The binder covered a surface of mixed character on a polymerase nucleotidyl transferase domain-containing protein from the Terrabacteria group. Strands on that surface offered hydrophobic side chains and acidic ones, while the flanking helices carried lysines and arginines among further hydrophobic residues. All structures were computed, and the effect of each edit was inferred from a model's assessment of the interface, not measured.

Target sequence: MEKRIRDELNILKDIIVDTVPVEQIFLFGSYINGTPHADSDLDIYVVIPENTDIREIDAMKLIHRAIRDKKTMPVDVIVSKRNKFNQRKSTPTIERQIAQEGLLLYG

Starting minibinder, 84 residues: QSLEEIAKEFAKVLNKKSKRRFKTYHVLHLMQDYLEDPKKYERDLEEDAEEDEDPDDPNSSVYYQRFFLKEFKEFKVEKGLLNQ

The predicted pose of the binder on its target:
Amino acid sequence: MEKRIRDELNILKDIIVDTVPVEQIFLFGSYINGTPHADSDLDIYVVIPENTDIREIDAMKLIHRAIRDKKTMPVDVIVSKRNKFNQRKSTPTIERQIAQEGLLLYG
Amino acid sequence: QSLEEIAKEFAKVLNKKSKRRFKTYHVLHLMQDYLEDPKKYERDLEEDAEEDEDPDDPNSSVYYQRFFLKEFKEFKVEKGLLNQ
Repeated sequence: MEKRIRDELNILKDIIVDTVPVEQIFLFGSYINGTPHADSDLDIYVVIPENTDIREIDAMKLIHRAIRDKKTMPVDVIVSKRNKFNQRKSTPTIERQIAQEGLLLYG
Repeated sequence: QSLEEIAKEFAKVLNKKSKRRFKTYHVLHLMQDYLEDPKKYERDLEEDAEEDEDPDDPNSSVYYQRFFLKEFKEFKVEKGLLNQ
């Protein structure tokens, strides 16, 4: 993975951790699957604690606002609470693919 | 028909209309969230404090969620609840 992308991911990870309660952050999608794109997005999956007072959609909005002026390429963020992520890992879901093939950025 | 296979089909529908690319695993995630609790999904989007956002605006923080919902309601009707 290109140094520019690694450096940007590290910056984004730090911002996300400072913005909402975070248990884990994964990179997934085209940068992990080796699919080249001119318009490739950074696909980020954020696992937040079950006992937070914020909704998944609220966390997603807060993260997007926090990273808006820092990102240099398109970034898509998925947020799930811990129990949803853990439950879905046991079935043929995107969460299982992320747990098996995703790049752990934090946690 | 598996939910993953339905998601592949639906991603093609979305990508014909959307300003941003939907990948199959994003569509699958959105379908799982919606089907698990459709009323919660809709309520959460309705309660978005920035609801001047256009679901067609690719810069919207909830673009995928809102665009998915708009199109999936029509897709569900056409497929007869996706149970075949």

In the starting model, binder Arg20 and Lys23 paired with an acidic patch formed by target Asp41, Asp43 and Asp76. The binder's second helix lay across target Phe28, Ile78 and Ile94, and its third and fourth helices met the stretch from target Arg55 to His64. Each mutant was made from, and compared with, the template, meaning the best design up to that point. Edits always refer to binder positions.

## Mutant 1: E50A and Y64E

With E50A and Y64E, the design was predicted to bind worse. Binder Glu50 had no stable partner, but Tyr64 had hydrogen-bonded to target Asp41 and Asp76. The mutant could not be placed reliably. A glutamate facing those aspartates may have been repelled, although the effect of E50A was not separated out.

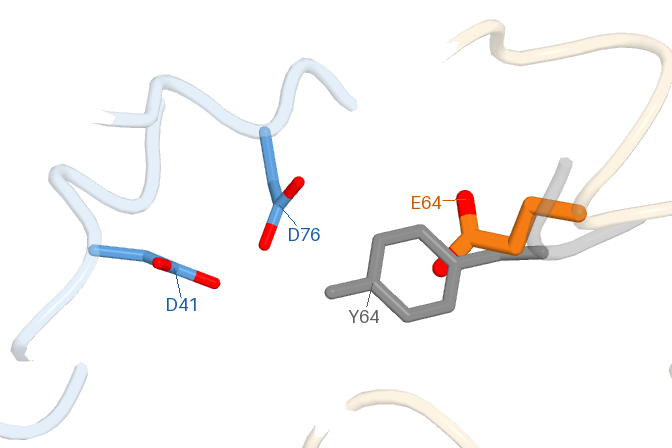
Y64E laid onto the template's pose beside target Asp41 and Asp76, with the old side chain gray, the new one orange and target residues blue. Dashes in these pictures mark polar contacts in a single prediction; a bond that most other predictions lack is treated as absent in the text.

## Mutant 2: L28Y and Q32Y

The pair L28Y and Q32Y was disfavored by the calculation. In the binder's second helix, Leu28 had made no lasting contact, and Gln32 had only grazed target Arg88, Thr93 and Glu95. Two aromatic rings may have crowded this edge, but no dependable arrangement of the complex emerged to confirm it.

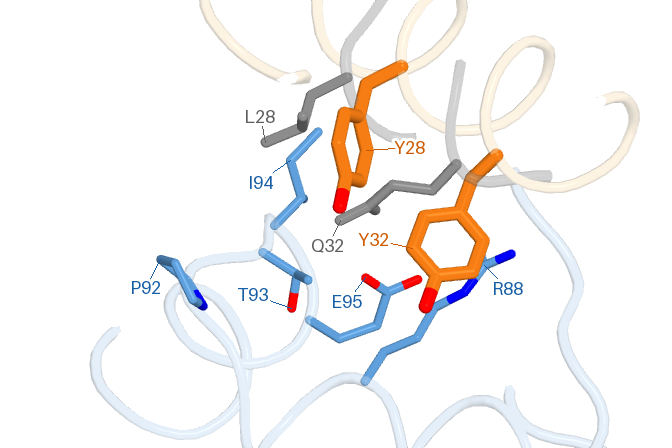
L28Y and Q32Y with target Arg88, Pro92, Thr93, Ile94 and Glu95.

## Mutant 3: R21D and D33R

Reversing two charges with R21D and D33R made predicted binding worse. Binder Arg21 had no regular target contact, whereas Asp33 had formed salt bridges with target Lys84 and Arg88. An arginine there would face its own charge, a plausible cost, though the mutant's position was uncertain and R21D could have contributed.

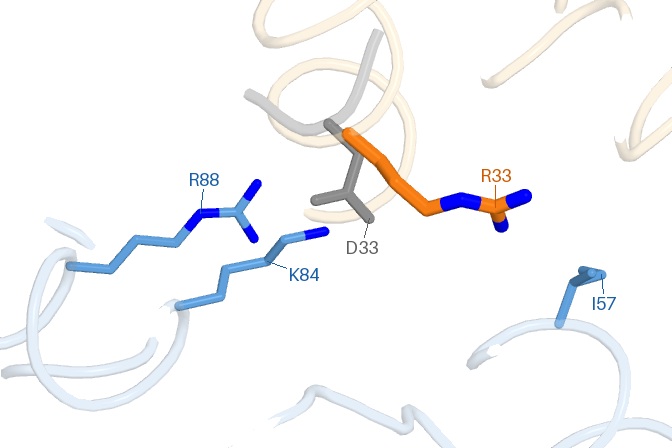
D33R with target Ile57, Lys84 and Arg88.

## Mutant 4: D48A

D48A was predicted to bind better and became the template. Asp48, in the binder's third helix, had formed a salt bridge with target Lys61. Alanine instead rested against target Ile57 and made a backbone hydrogen bond to Lys61, while binder Asp52 took over the salt bridge. A small nonpolar side chain probably suited the space beside the isoleucine. Elsewhere, binder Tyr64 lost its hydrogen bond to target Asp76.

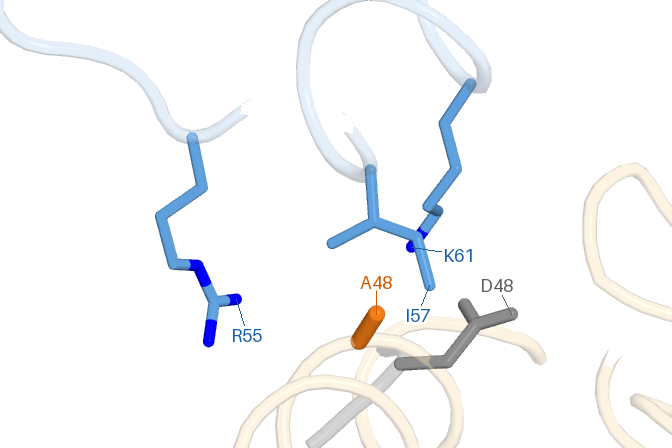
D48A with target Arg55, Ile57 and Lys61.

## Mutant 5: H29Y and A48W

Together, H29Y and A48W were strongly disfavored. Binder His29 had lain against target Ile78 and Ile94 and hydrogen-bonded to Glu95, while binder Ala48 had sat against target Ile57. Both edits added bulk where the chains already met, and the model found no convincing way to dock them. Either could have been responsible.

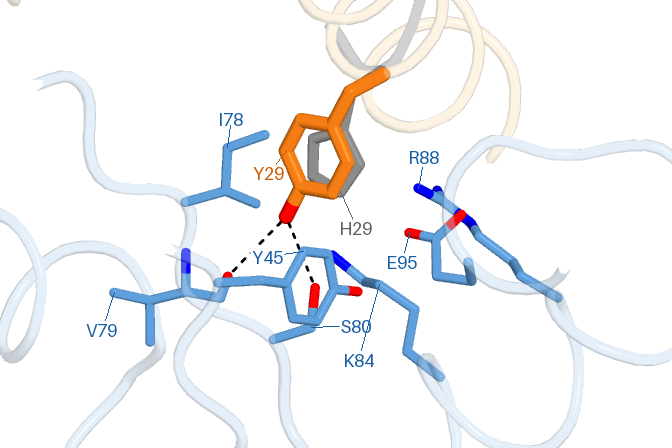
H29Y with target residues including Tyr45, Ile78, Arg88 and Glu95.

## Mutant 6: Q32N and Y64E

Q32N with Y64E left predicted binding about the same. Binder Asn32 still brushed target Arg88. Binder Tyr64 had only skimmed target Asp76 in this template, and its replacement made no consistent contact. The tyrosine's diminished role may explain why Y64E was tolerated here, although its companion edit also differed from that in mutant 1.

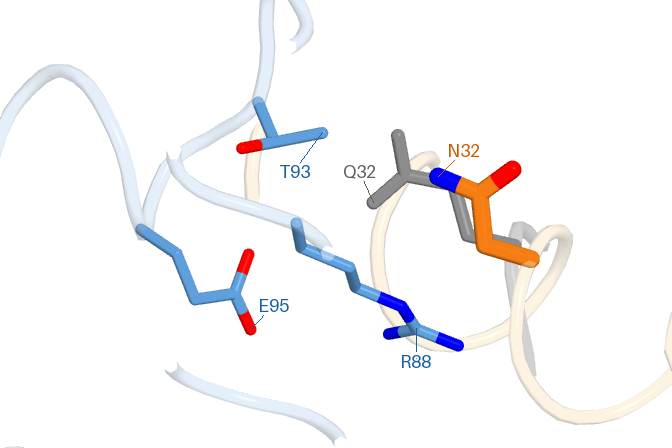
Q32N with target Arg88, Thr93 and Glu95.

## Mutant 7: Q32L and S61P

The combination of Q32L and S61P was favored by the calculation, and both edits were carried forward. Binder Leu32 leaned on target Arg88, which glutamine had hardly reached. Binder Pro61 kept the serine's contacts with target Lys61 and His64. Proline restricts the backbone and may have steadied the beginning of the fourth helix, but neither edit was tested alone.

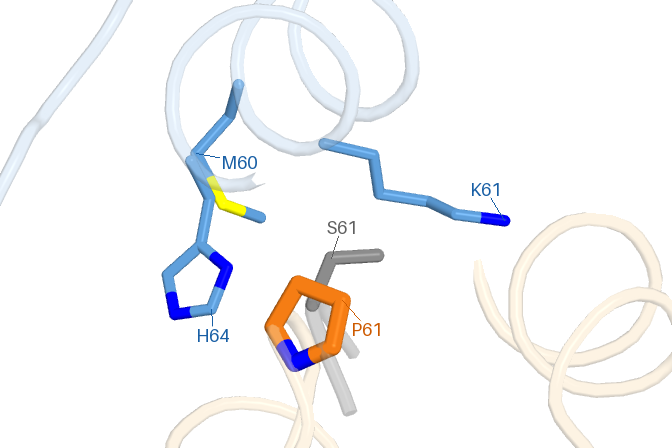
S61P with target Met60, Lys61 and His64.

## Mutant 8: E4Q

E4Q made no appreciable difference to the prediction. Glu4, in the binder's first helix, had rested on target Pro92, and glutamine touched it more lightly. Neither the charge nor this peripheral contact seemed to matter much.

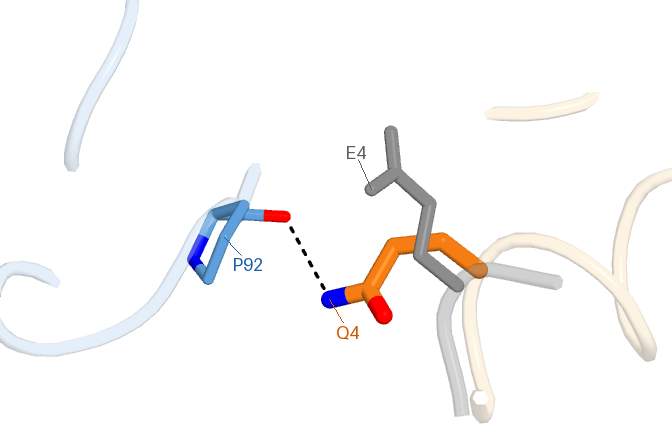
E4Q with target Pro92.

## Mutant 9: L28T and P61H

The mutant carrying L28T and P61H was predicted to bind worse. Binder Leu28 had by now settled against target Thr93, a contact that threonine lost. Binder His61 added target Met60 to the proline's partners, but binder Leu45 and Val62 both came away from target Ile57. The larger ring may have gained local contact at the expense of neighboring packing.

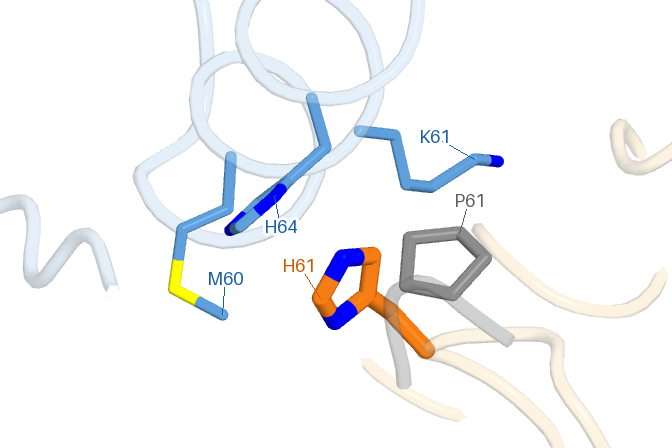
P61H with target Met60, Lys61 and His64.

## Mutant 10: L32N and P61L

L32N and P61L were disfavored as a pair. Binder Asn32 kept only glancing contact with target Arg88, and binder Leu61 exchanged target His64 for Met60. As with histidine at this position, binder Leu45 and Val62 lost their hold on target Ile57, suggesting that a larger residue disturbed the way the helices sat.

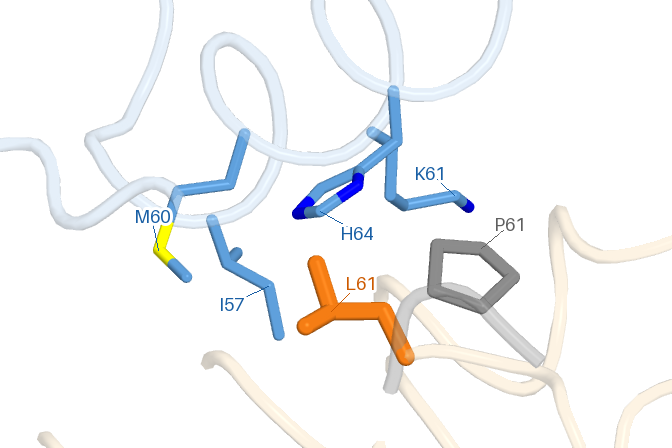
P61L with target Ile57, Met60, Lys61 and His64.

## Mutant 11: L32Q and D33Q

L32Q and D33Q gave better predicted binding, and this mutant became the template. Binder position 32 returned to glutamine and loosened against target Arg88. Binder Gln33 gave up the aspartate's salt bridges to target Lys84 and Arg88, but also removed a negative charge from beside target Glu56.

Farther away, a binder loop engaged: its Glu53 and Asp54 paired with target Arg65 and Arg68, respectively, and its Asp57 hydrogen-bonded to target His64. Relief of repulsion and these new contacts may together have outweighed the losses.

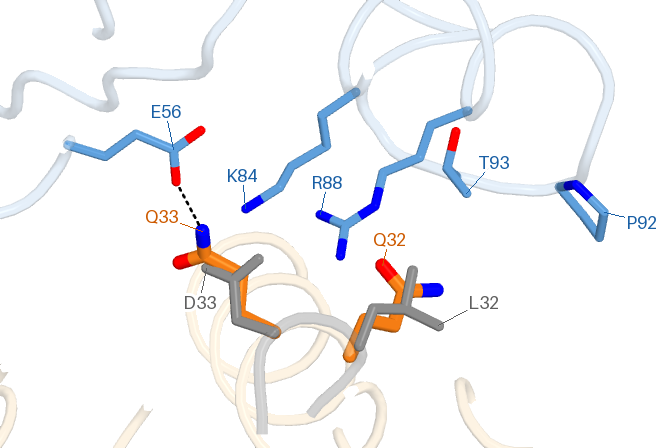
D33Q and L32Q with target Glu56, Lys84, Arg88, Pro92 and Thr93.

## Mutant 12: Q32E and D44E

With Q32E and D44E, predicted binding was far worse. Binder Glu32 gained a salt bridge to target Arg88, while binder Glu44 stayed against target Arg55 but lost the aspartate's salt bridge. The binder loop also lost its links to target His64, Arg65 and Arg68. A new charge pair at one edge apparently could not repay losses elsewhere.

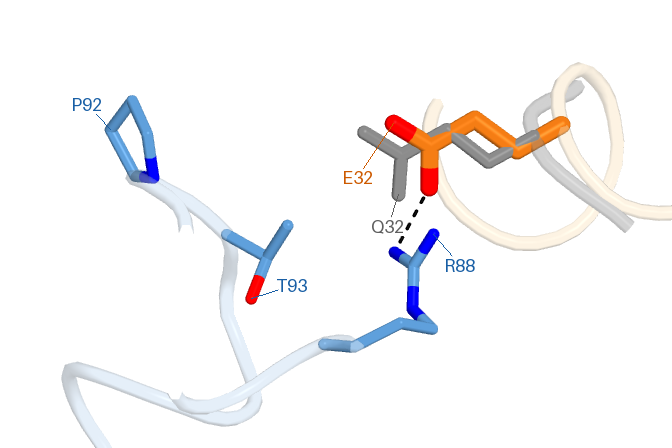
Q32E with target Arg88, Pro92 and Thr93.

## Mutant 13: E51Q and D54Q

Neutralizing two acids with E51Q and D54Q was neither favored nor disfavored. Binder position 51 grazed target Lys61 before and after. Binder Gln54 lost the salt bridge to target Arg68, so that pairing appeared dispensable on its own.

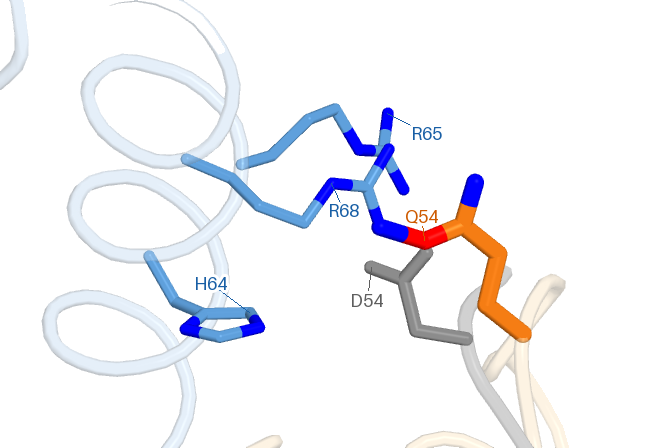
D54Q with target His64, Arg65 and Arg68.

## Mutant 14: P61I and Q65M

P61I combined with Q65M was heavily disfavored. Binder Ile61 kept target Met60 but traded His64 for Lys61, and binder Met65 pressed against target Ile57. Meanwhile, binder His29 left target Ile94, and the loop's salt bridges to target Arg65 and Arg68 disappeared. The added hydrophobic bulk may have shifted the binder as a whole, though the edits' shares were unresolved.

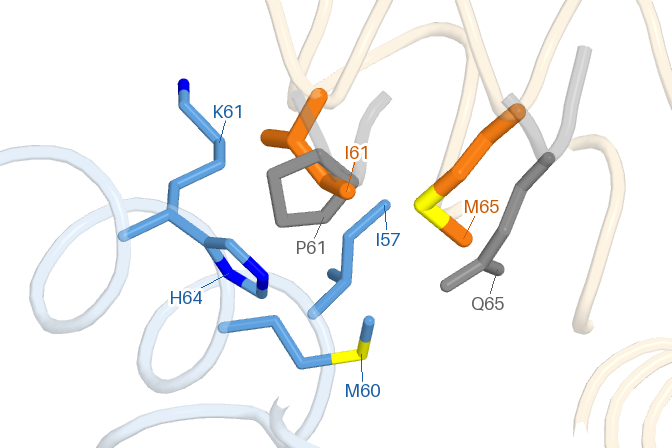
P61I and Q65M with target Ile57, Met60, Lys61 and His64.

## Mutant 15: D52E

After D52E, predicted binding was essentially unchanged. Binder Asp52 was only in marginal contact with target Lys61 in this template, and the longer glutamate did no more. A new hydrogen bond from binder Gln33 to target Lys84 brought no evident benefit.

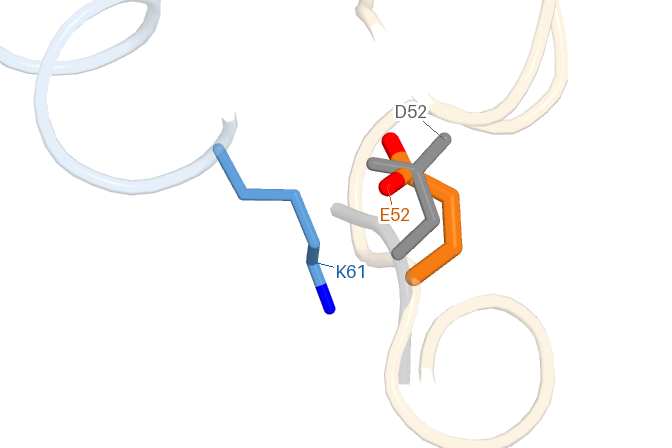
D52E with target Lys61.

## Mutant 16: E47D and D54S

E47D and D54S came out level with the template. Binder Asp47 preserved the salt bridge to target Arg55 despite its shorter reach, and binder Ser54 replaced the salt bridge to target Arg68 with a hydrogen bond. Both arginines kept a polar partner, which probably explained the tolerance.

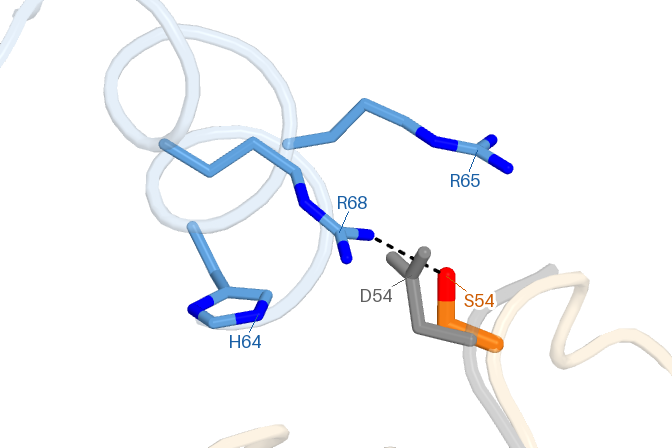
D54S with target His64, Arg65 and Arg68.

## Mutant 17: H29V

The single edit H29V was predicted to bind far worse. Binder Val29 still lay against target Ile78 and Ile94, so the contacts did not explain the size of the drop. Histidine's flat, polar ring may have fitted better, and valine is also less at home in a helix.

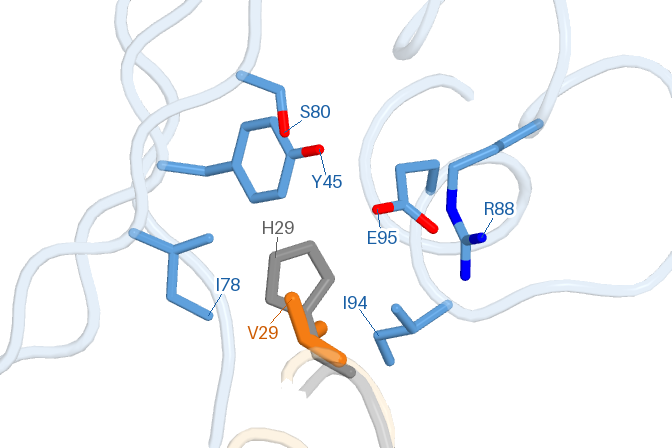
H29V with target residues including Ile78, Arg88, Ile94 and Glu95.

## Mutant 18: E47D and A48W

Pairing E47D with A48W was strongly disfavored by the calculation. Binder Glu47 had paired with target Arg55 and binder Ala48 had met target Ile57, but the mutant had no trustworthy placement. Because E47D was tolerated in mutant 16, tryptophan was the likelier cause, presumably being too large for the space that alanine occupied.

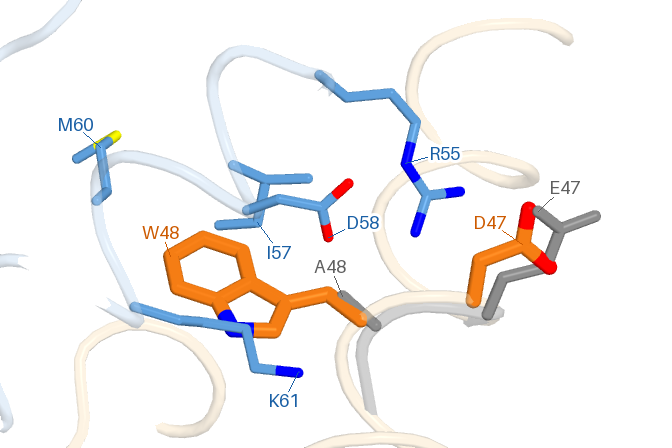
A48W and E47D laid onto the template's pose, with target Arg55, Ile57, Asp58, Met60 and Lys61.

## Mutant 19: D52E and D54E

Lengthening two loop acids with D52E and D54E left the prediction much as it was. Binder Glu52 only brushed target Lys61, and binder Glu54 retained the salt bridge to target Arg68. The loop seemed able to accommodate either length.

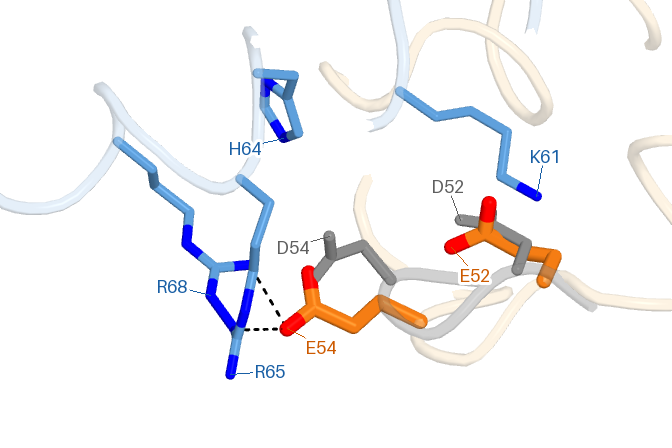
D54E and D52E with target Lys61, His64, Arg65 and Arg68.

## The resulting design

Mutant 11 was the best of the series, differing from the start by D33Q, D48A and S61P. It was predicted to bind far better than the starting design, and its interface was modelled with confidence.

Final sequence: QSLEEIAKEFAKVLNKKSKRRFKTYHVLHLMQQYLEDPKKYERDLEEAAEEDEDPDDPNSPVYYQRFFLKEFKEFKVEKGLLNQ

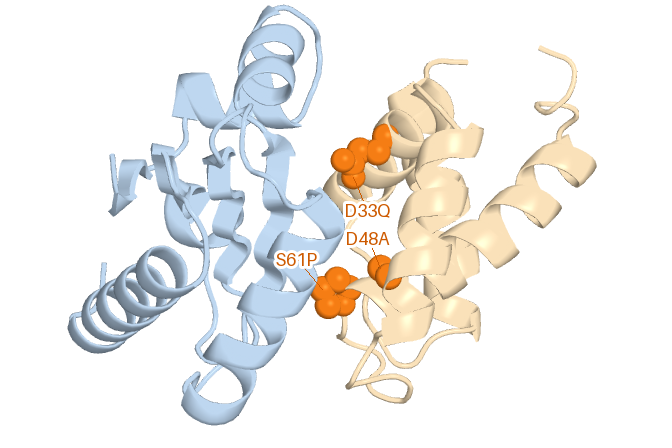
The whole final complex, with the target pale blue, the binder pale orange and the side chains that differ from the start as orange spheres.

## What the predictions favored

The favored interface rested on two hydrophobic areas. On one, binder Tyr25, His26 and His29 covered target Phe28, Ile78 and Ile94, with histidine much preferred to valine at position 29. On the other, binder Ala48, Pro61 and Val62 covered target Ile57, Met60, Lys61 and His64. A small nonpolar residue suited binder position 48, and the best designs had proline at 61, although that position was never edited alone.

Complementary charges bordered these areas. Binder Arg20 and Lys23, neither of them varied, met the target's acidic patch, and acids at binder positions 44, 47, 53 and 54 met target Arg55, Arg65 and Arg68. Binder positions 47, 51, 52 and 54 tolerated the polar replacements tried, and neutral glutamines at 32 and 33 were the best pairing seen there.

The predictions argued against tryptophan at binder position 48, valine at 29 and larger residues at 61, and, less cleanly, against arginine at 33 or glutamates at both 32 and 44. They favored a close fit across the whole surface over an extra salt bridge or hydrophobic contact gained at the expense of others.